Engineer: The target is a PIN domain-containing protein from Bacteroidota.

Target sequence: MVLDTNLVIGYIRRGQSLPTRAIISVIVAAELEAFALKADWGYQKVYVMRTIFERFPPISISEELIPTYAFLDAYSQGKLKETPLLPGVSARNMGKNDLWLAATALYFDEELHTADNDFDHLHGAGVLVVKSV

Starting minibinder: STEERRSRHLDHITIILRKFDFSDADLDYMLELIDRVREDGSDDVIDDSIDRIIAVAERRIEDPEDLEFVKRFLRVNARKMKAL

Computed backbone of the complex, before any changes:
């Protein structure tokens, strides 16, 4: 399962271990590092974050994901004639980090776990979006 | 290059395997199979090495959801490497 950044923050705040099948993208790792700095996290939370990266080494984004990223961006904007948005779904311009995270999940055939509504339309593109708290 | 792309998929596999509590002997065996694919990206070497890694996972991973996750991840990356 690919976790978004807000879910990982939640695990750290609750003092809970990540599921063993969790996958951490380098995008999530970068956002988490930035959040820790902006939130002025103390030693204990920073230590937990570092421990997470040791046990779940972040996977990098790479050129193999480029076609998947482009597909999801164009799909989200309703620009793909062969794969139109589902009825009642409005076109949207996804954030770049969100596109990379969704592309990672789709490329590796993994569930994308998020509490964010920004991924909901991607079910129509074959992304396995799982809404979590 | 194709070799660099294959190596990245093998690095992802290594990351996933290291999350589990394999013995040092099992991990060393699986890493040797990964290195074999890194040096020879033929479909037969990919399939043989990945099937042998799956066999280790089937013997050692007790949680059915964890086992399904590992097997699926290995098979997806095998397909991606063969498509290079």
């Amino acid at each position: 399962m690919v976790l978004d950044t807000n879910l990982v923050i939640g695990y750290i705040r609750r003092g809970q271990s990540l599921p063993t099948r969790a996958i951490i993208s380098v995008i999530v790792a970068a956002e988490l590092e930035a959040f820790a700095l902006k939130a002025d996290w103390g030693y204990q939370k920073v230590y937990v974050m570092r421990t997470i990266f040791e046990r779940f080494p972040p996977i990098s984004i790479s050129e193999e994901l480029i076609p998947t990223y482009a597909f999801l961006d164009a799909y989200s904007q309703g620009k793909l004639k062969e794969t139109p948005l589902l009825p009642g779904v409005s076109a949207r311009n996804m954030g770049k980090n969100d596109l990379w995270l969704a592309a990672t999940a789709l490329y590796f055939d993994e569930e994308l776990h998020t509490a964010d509504n920004d991924f909901d339309h991607l079910h129509g593109a074959g992304v396995l979006v799982v809404k979590s708290v | 290059s194709t070799e660099e792309r294959r190596s990245r998929h093998l690095d992802h596999i290594t990351i996933i395997l290291r999350k589990f509590d394999f013995s040092d002997a099992d991990l060393d065996y699986m890493l040797e199979l990964i290195d074999r694919v890194r040096e020879d990206g033929s479909d037969d070497v990919i399939d043989d090495s990945i099937d042998r890694i799956i066999a280790v996972a089937e013997r050692r991973i007790e949680d059915p959801e964890d086992l399904e996750f590992v097997k699926r991840f290995l098979r997806v990356n095998a397909r991606k490497m063969k498509a290079l």

Analyst: All structures and outcomes here are computed predictions, and none has been confirmed by experiment.

Engineer: The first design combines F20R, E65L and F73L. Binder F20 rests on target T20, E65 forms a salt bridge with target R21, and F73 lies against target I23 and F108. What happens?

Analyst: It comes out far behind in the prediction, with no reliable placement on the target. Losing two aromatic rings and a charge pair may be too much, but no single swap can be blamed.

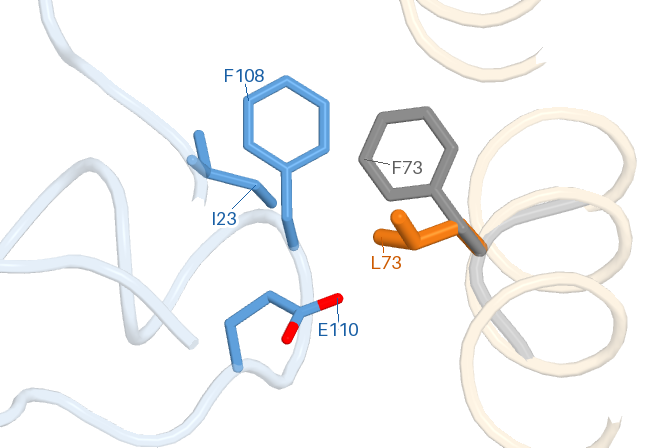
F73L laid onto the parent's pose near I23, F108 and E110, with the old side chain gray, the new one orange and target residues blue. These views use one predicted model apiece and draw its polar contacts as dashes; the text follows the consensus of the predictions, so the two can differ.

Engineer: What about I16L, in the binder's first helix, where isoleucine touches target I23?

Analyst: Predicted affinity falls. Leucine makes no consistent target contact, although binder D66 picks up a salt bridge to target R21. The two side chains are equally large, so the position of the branch probably matters.

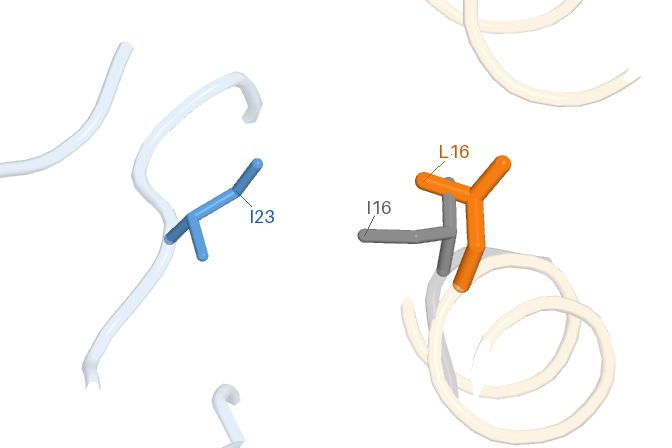
I16L beside target I23.

Engineer: And R5E? That arginine pairs with target E63 and leans on E64.

Analyst: This design comes out behind in the prediction. Glutamate only grazes E64, and binder H9 stops packing against that residue. A negative charge is likely repelled by the two target glutamates.

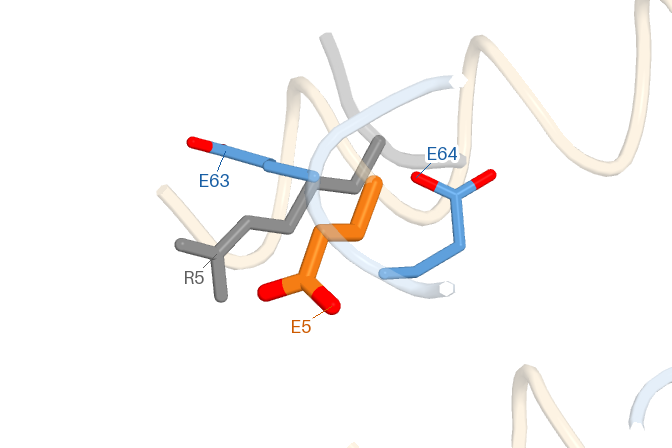
R5E with target E63 and E64.

Engineer: In the fourth helix, R72 makes a salt bridge to target E110. How does R72K do?

Analyst: Predicted affinity holds level, and the parent stays. Lysine switches to target D109, pairing with its charge and hydrogen bonding to its backbone. Either acidic residue on this loop seems an adequate partner.

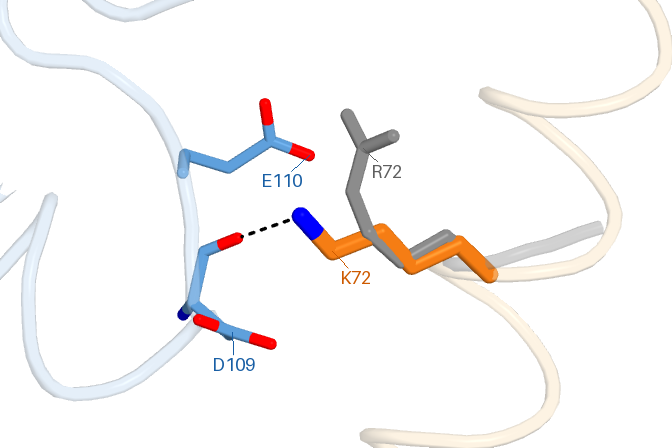
R72K with target D109 and E110.

Engineer: What does F73G do, removing the ring that meets target I23 and F108?

Analyst: Predicted affinity falls. Glycine keeps no stable contact, and binder I15, K19 and F69 lose packing against target P57, F56 and E110 respectively. The ring probably fills a hydrophobic patch and helps seat both helices.

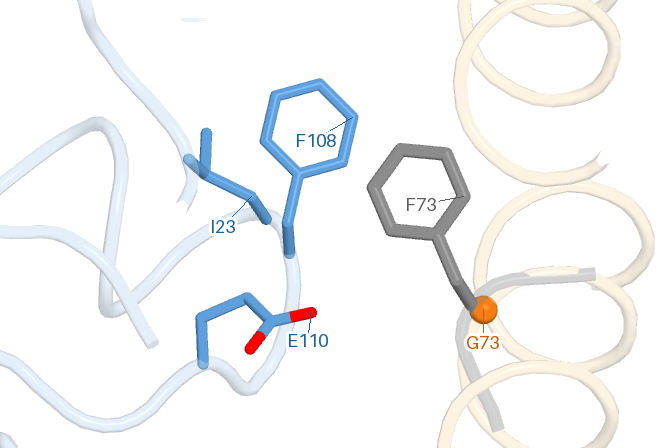
F73G near target I23, F108 and E110.

Engineer: Next come F20Y, R72M and K80N together. The old residues touch target T20, E110 and Y107 respectively.

Analyst: The design lands far behind in the prediction and has no dependable bound arrangement. Methionine cannot keep the salt bridge and asparagine has less reach than lysine, but their effects can't be separated from the tyrosine's.

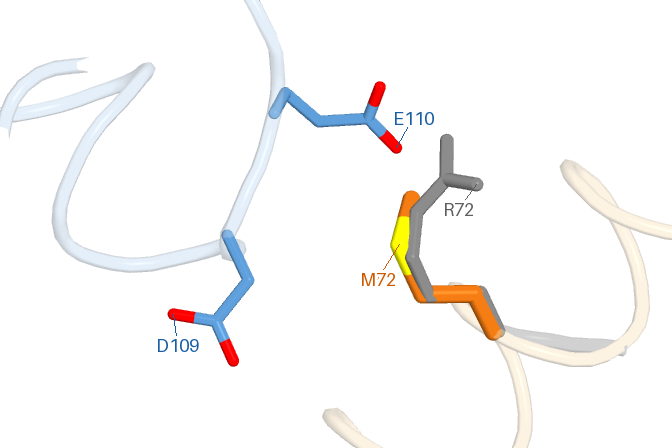
R72M laid onto the parent's pose near target D109 and E110.

Engineer: H12 in the first helix sits against target I59 and F108. What about H12R?

Analyst: Predicted affinity falls sharply, and the binder's position becomes uncertain. A long, charged side chain likely fits poorly against two hydrophobic residues that accommodate a compact ring.

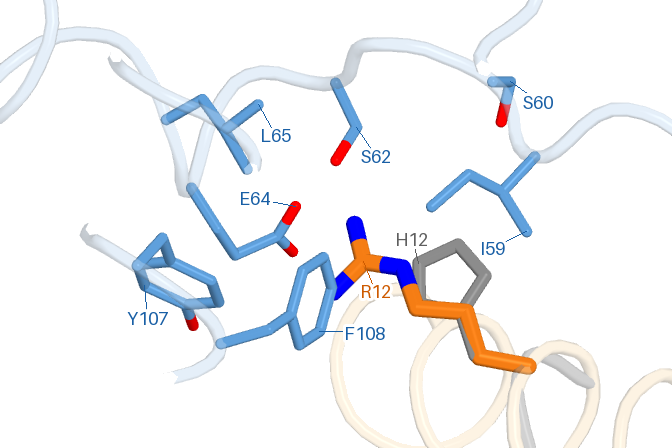
H12R laid onto the parent's pose among target residues including I59, Y107 and F108.

Engineer: And H9Y, one turn away? That histidine touches target E64 and hydrogen bonds to Y107.

Analyst: It comes out far behind in the prediction, with no trustworthy pose. Tyrosine can hydrogen bond too, but its polar group lies farther out, so it may be too long for this spot.

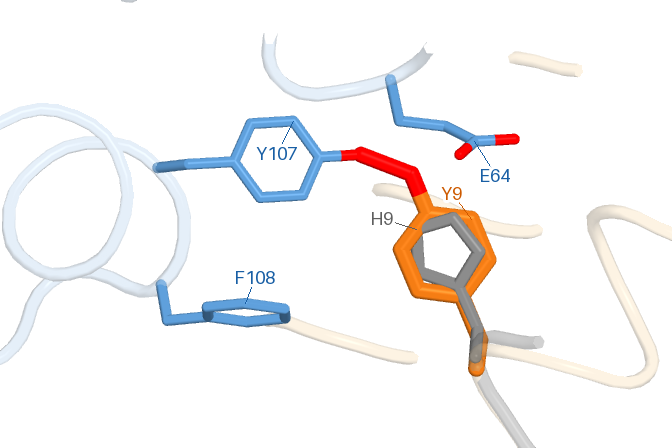
H9Y with target E64, Y107 and F108.

Engineer: How about I15P, K19Y and R79L? Binder I15 touches target P57, K19 meets target F56 and the backbone of T20 and A22, and R79 pairs with target D109.

Analyst: Predicted affinity falls steeply, and no convincing complex emerges. Proline could distort the middle of the first helix, and leucine gives up a salt bridge. Which swap matters most is unresolved.

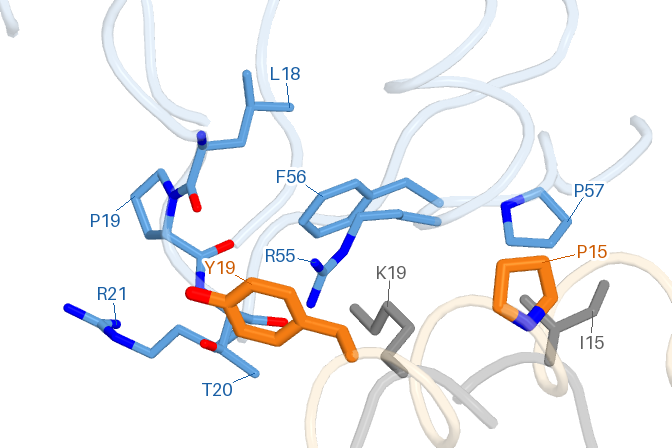
K19Y and I15P laid onto the parent's pose near target T20, F56 and P57.

Engineer: What does R5I do in place of the arginine that contacts target E63 and E64?

Analyst: It comes out ahead in the prediction and becomes the parent. Isoleucine nestles against both glutamates, while binder R8 adds a hydrogen bond to target S62. Nonpolar packing apparently serves better than the salt bridge here, perhaps because R8 already pairs with both charges.

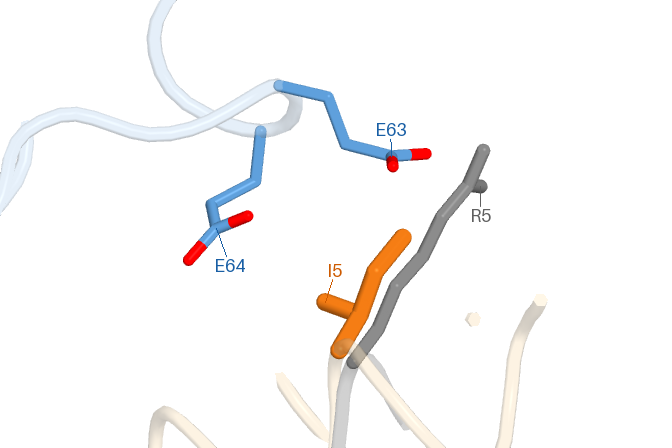
R5I with target E63 and E64.

Engineer: Then I5V, shortening the isoleucine that touches those two glutamates?

Analyst: Predicted affinity is essentially unchanged, so I5 stays. Valine reaches only E64, which suggests that packing against E63 adds little.

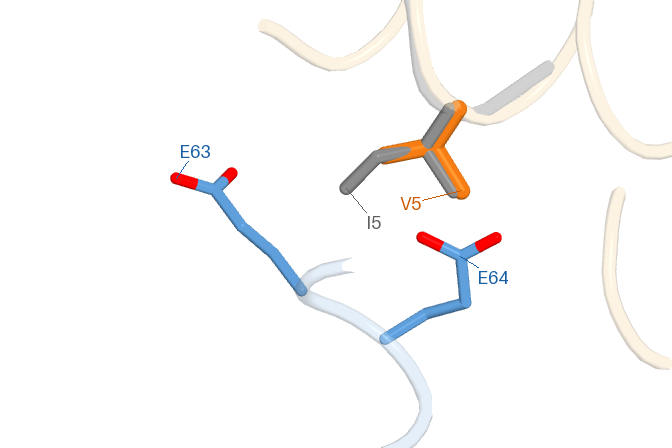
I5V with target E63 and E64.

Engineer: V76, in the fourth helix, lies against target F108 and D109. What about V76L?

Analyst: The design comes out behind in the prediction. Leucine keeps both neighbours, but binder H9, E65 and F73 lose packing against target E64, R21 and I23 respectively. The extra bulk may nudge the binder out of place.

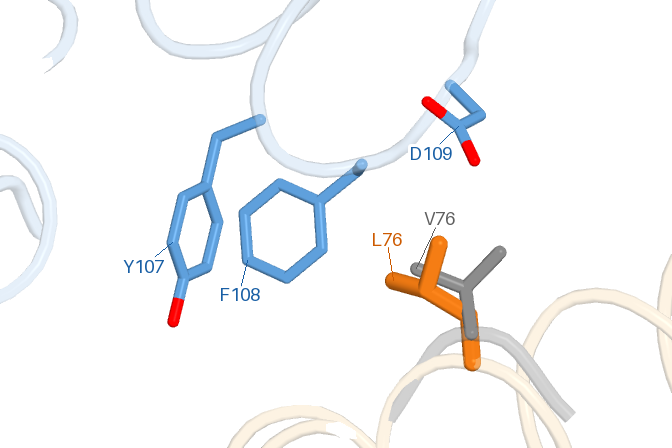
V76L near target Y107, F108 and D109.

Engineer: And F69W, on the same helix? The phenylalanine touches target R21, I23 and E110.

Analyst: Predicted affinity rises, and this is the new parent. Tryptophan keeps all three contacts and adds a hydrogen bond to E110. That bond and the broader ring plausibly outweigh the packing lost at binder H9, K19 and E65.

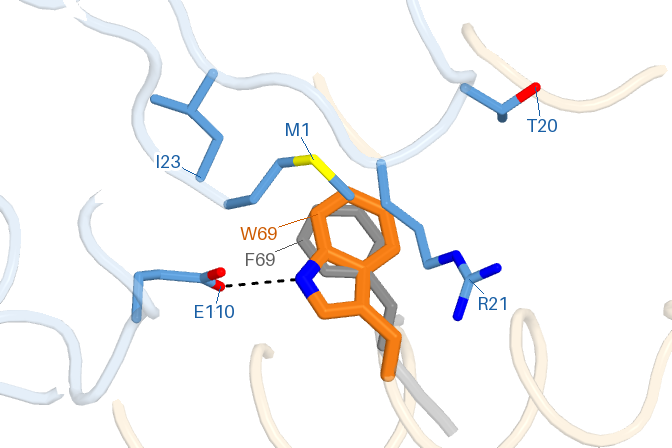
F69W among target residues including R21, I23 and E110.

Engineer: Near the end of that helix, K80 rests on target Y107. How does K80H fare?

Analyst: It comes out ahead in the prediction and is carried forward. Histidine still lies against Y107 and also hydrogen bonds to its backbone, while binder H9 regains contact with target E64. A ring that can both pack and hydrogen bond probably holds this edge better than flexible lysine.

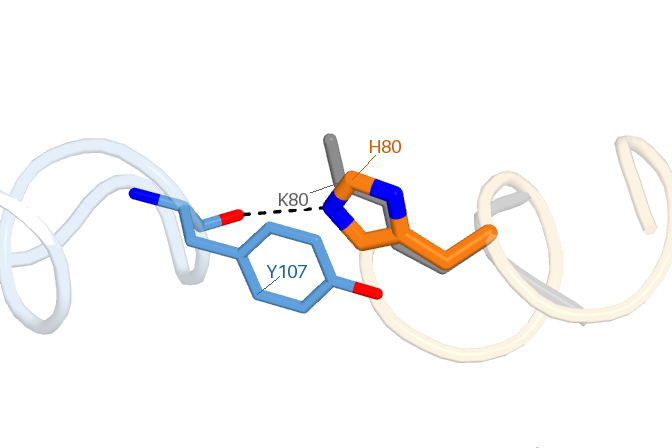
K80H beside target Y107.

Engineer: Now K19P, F20M and W69F. Binder K19 hydrogen bonds to the target backbone at T20 and A22, and F20 touches target T20. W69 contacts target R21, I23 and E110, with a hydrogen bond to the last.

Analyst: Predicted affinity rises, and all three enter the parent. Proline fits against target T20, R55 and F56, with a backbone hydrogen bond to R55. Methionine keeps the T20 contact, and F69 keeps its three neighbours without the hydrogen bond. Binder I15 and I16 gain packing on target I59 and I23, and binder R18 bonds to the backbone of target E54.

The end of the first helix may simply sit better. Since tryptophan beat phenylalanine on its own, the gain likely comes from positions 19 and 20, though neither is isolated.

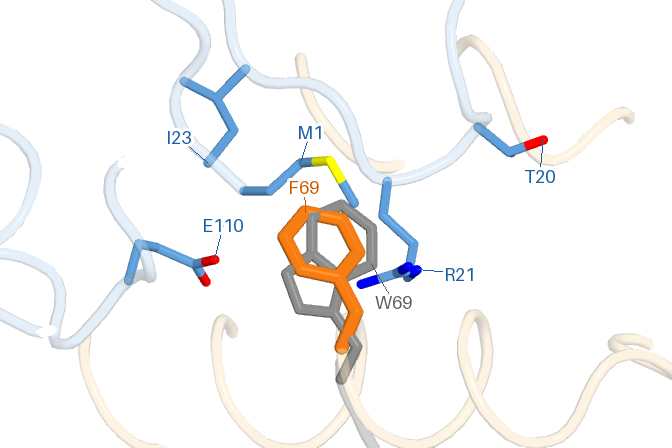
W69F among target residues including R21, I23 and E110.

Engineer: What about I5V, E65Q and F69L together? I5 touches target E63 and E64, E65 pairs with target R21, and F69 spans target R21, I23 and E110.

Analyst: That design comes out behind in the prediction. Valine touches only E64, glutamine trades the salt bridge for a hydrogen bond, and leucine reaches only R21. Binder R8 also loses its salt bridge to target E63. I5V alone was neutral earlier, so the lost charge at 65, the lost ring at 69, or both are the likelier causes.

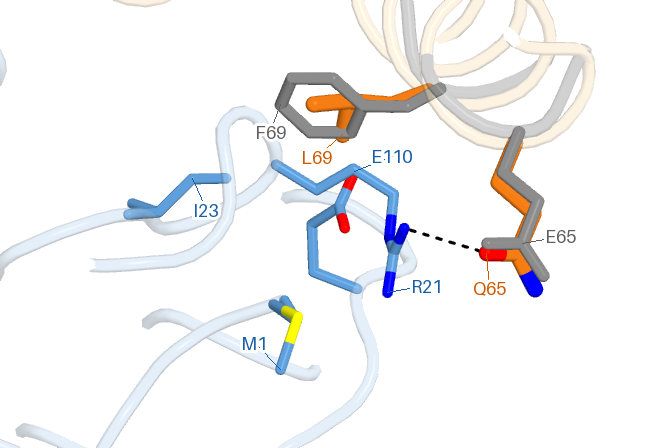
F69L and E65Q near target R21, I23 and E110.

Engineer: And F73L by itself, replacing the ring against target I23 and F108?

Analyst: Predicted affinity falls. Leucine touches F108 and E110 but misses I23, and binder I16 loses I23 too. As with glycine, the smaller residue seems unable to span the hydrophobic patch.

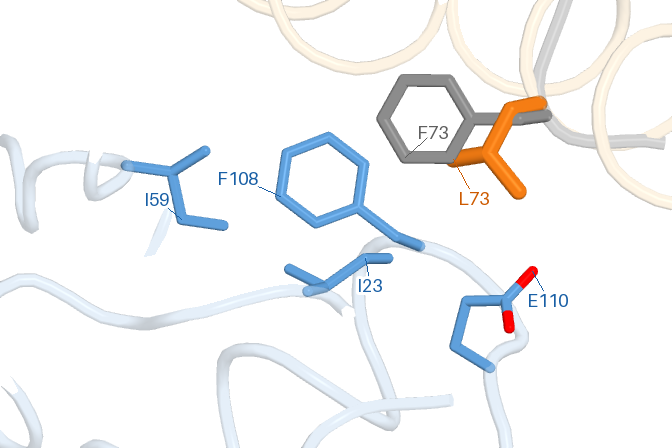
F73L near target I23, I59, F108 and E110.

Engineer: N77, one turn along, also touches target F108. What does N77W do?

Analyst: It comes out far behind in the prediction. Tryptophan finds no lasting target contact, binder R18 loses its bond to the backbone of target E54, and binder E4 ends up near the like charge of target E63. The large ring probably lacks room and shifts the binder.

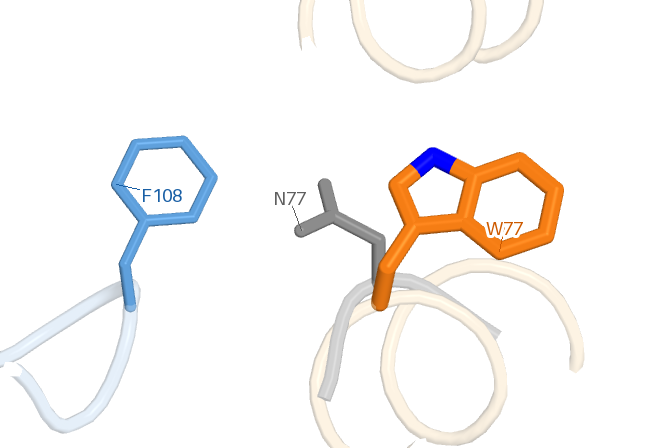
N77W beside target F108.

Engineer: Which design is best overall?

Analyst: The one carrying R5I, K19P, F20M and K80H, with position 69 back at phenylalanine. It comes out far ahead of the start, with a confidently predicted interface.

Final sequence: STEEIRSRHLDHITIILRPMDFSDADLDYMLELIDRVREDGSDDVIDDSIDRIIAVAERRIEDPEDLEFVKRFLRVNARHMKAL

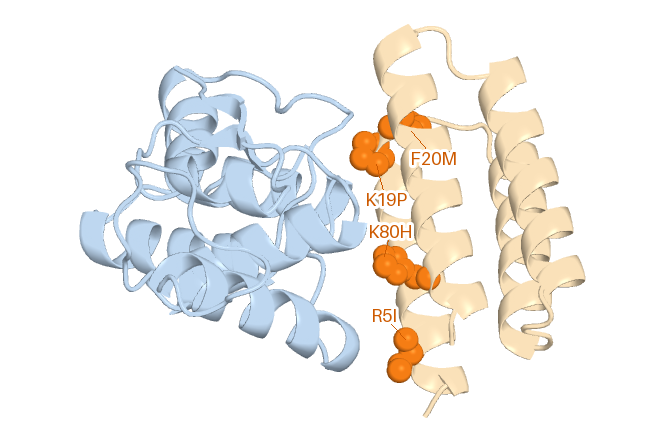
The final complex, with the target pale blue, the binder pale orange and side chains that differ from the start as orange spheres.

Engineer: So what does this target want from a binder?

Analyst: The predictions favor close packing by the first and fourth helices on target I23, I59 and F108. On the binder, that means histidine at 12, isoleucine at 16, phenylalanine at 73, an aromatic ring at 69, and compact residues at 76 and 77.

Around that core, they favor isoleucine or valine at 5 beside target E64, and histidines at 9 and 80 against target Y107. Proline at 19 and methionine at 20 are supported only in combination. The best design also keeps complementary charges: binder R8 with target E63 and E64, binder E65 with target R21, and binder R72 and R79 with target E110 and D109. Lysine does about as well at 72.

They disfavor a negative charge at 5, leucine at 16, a smaller residue at 73, and the longer or bulkier side chains tried at 9, 12, 76 and 77.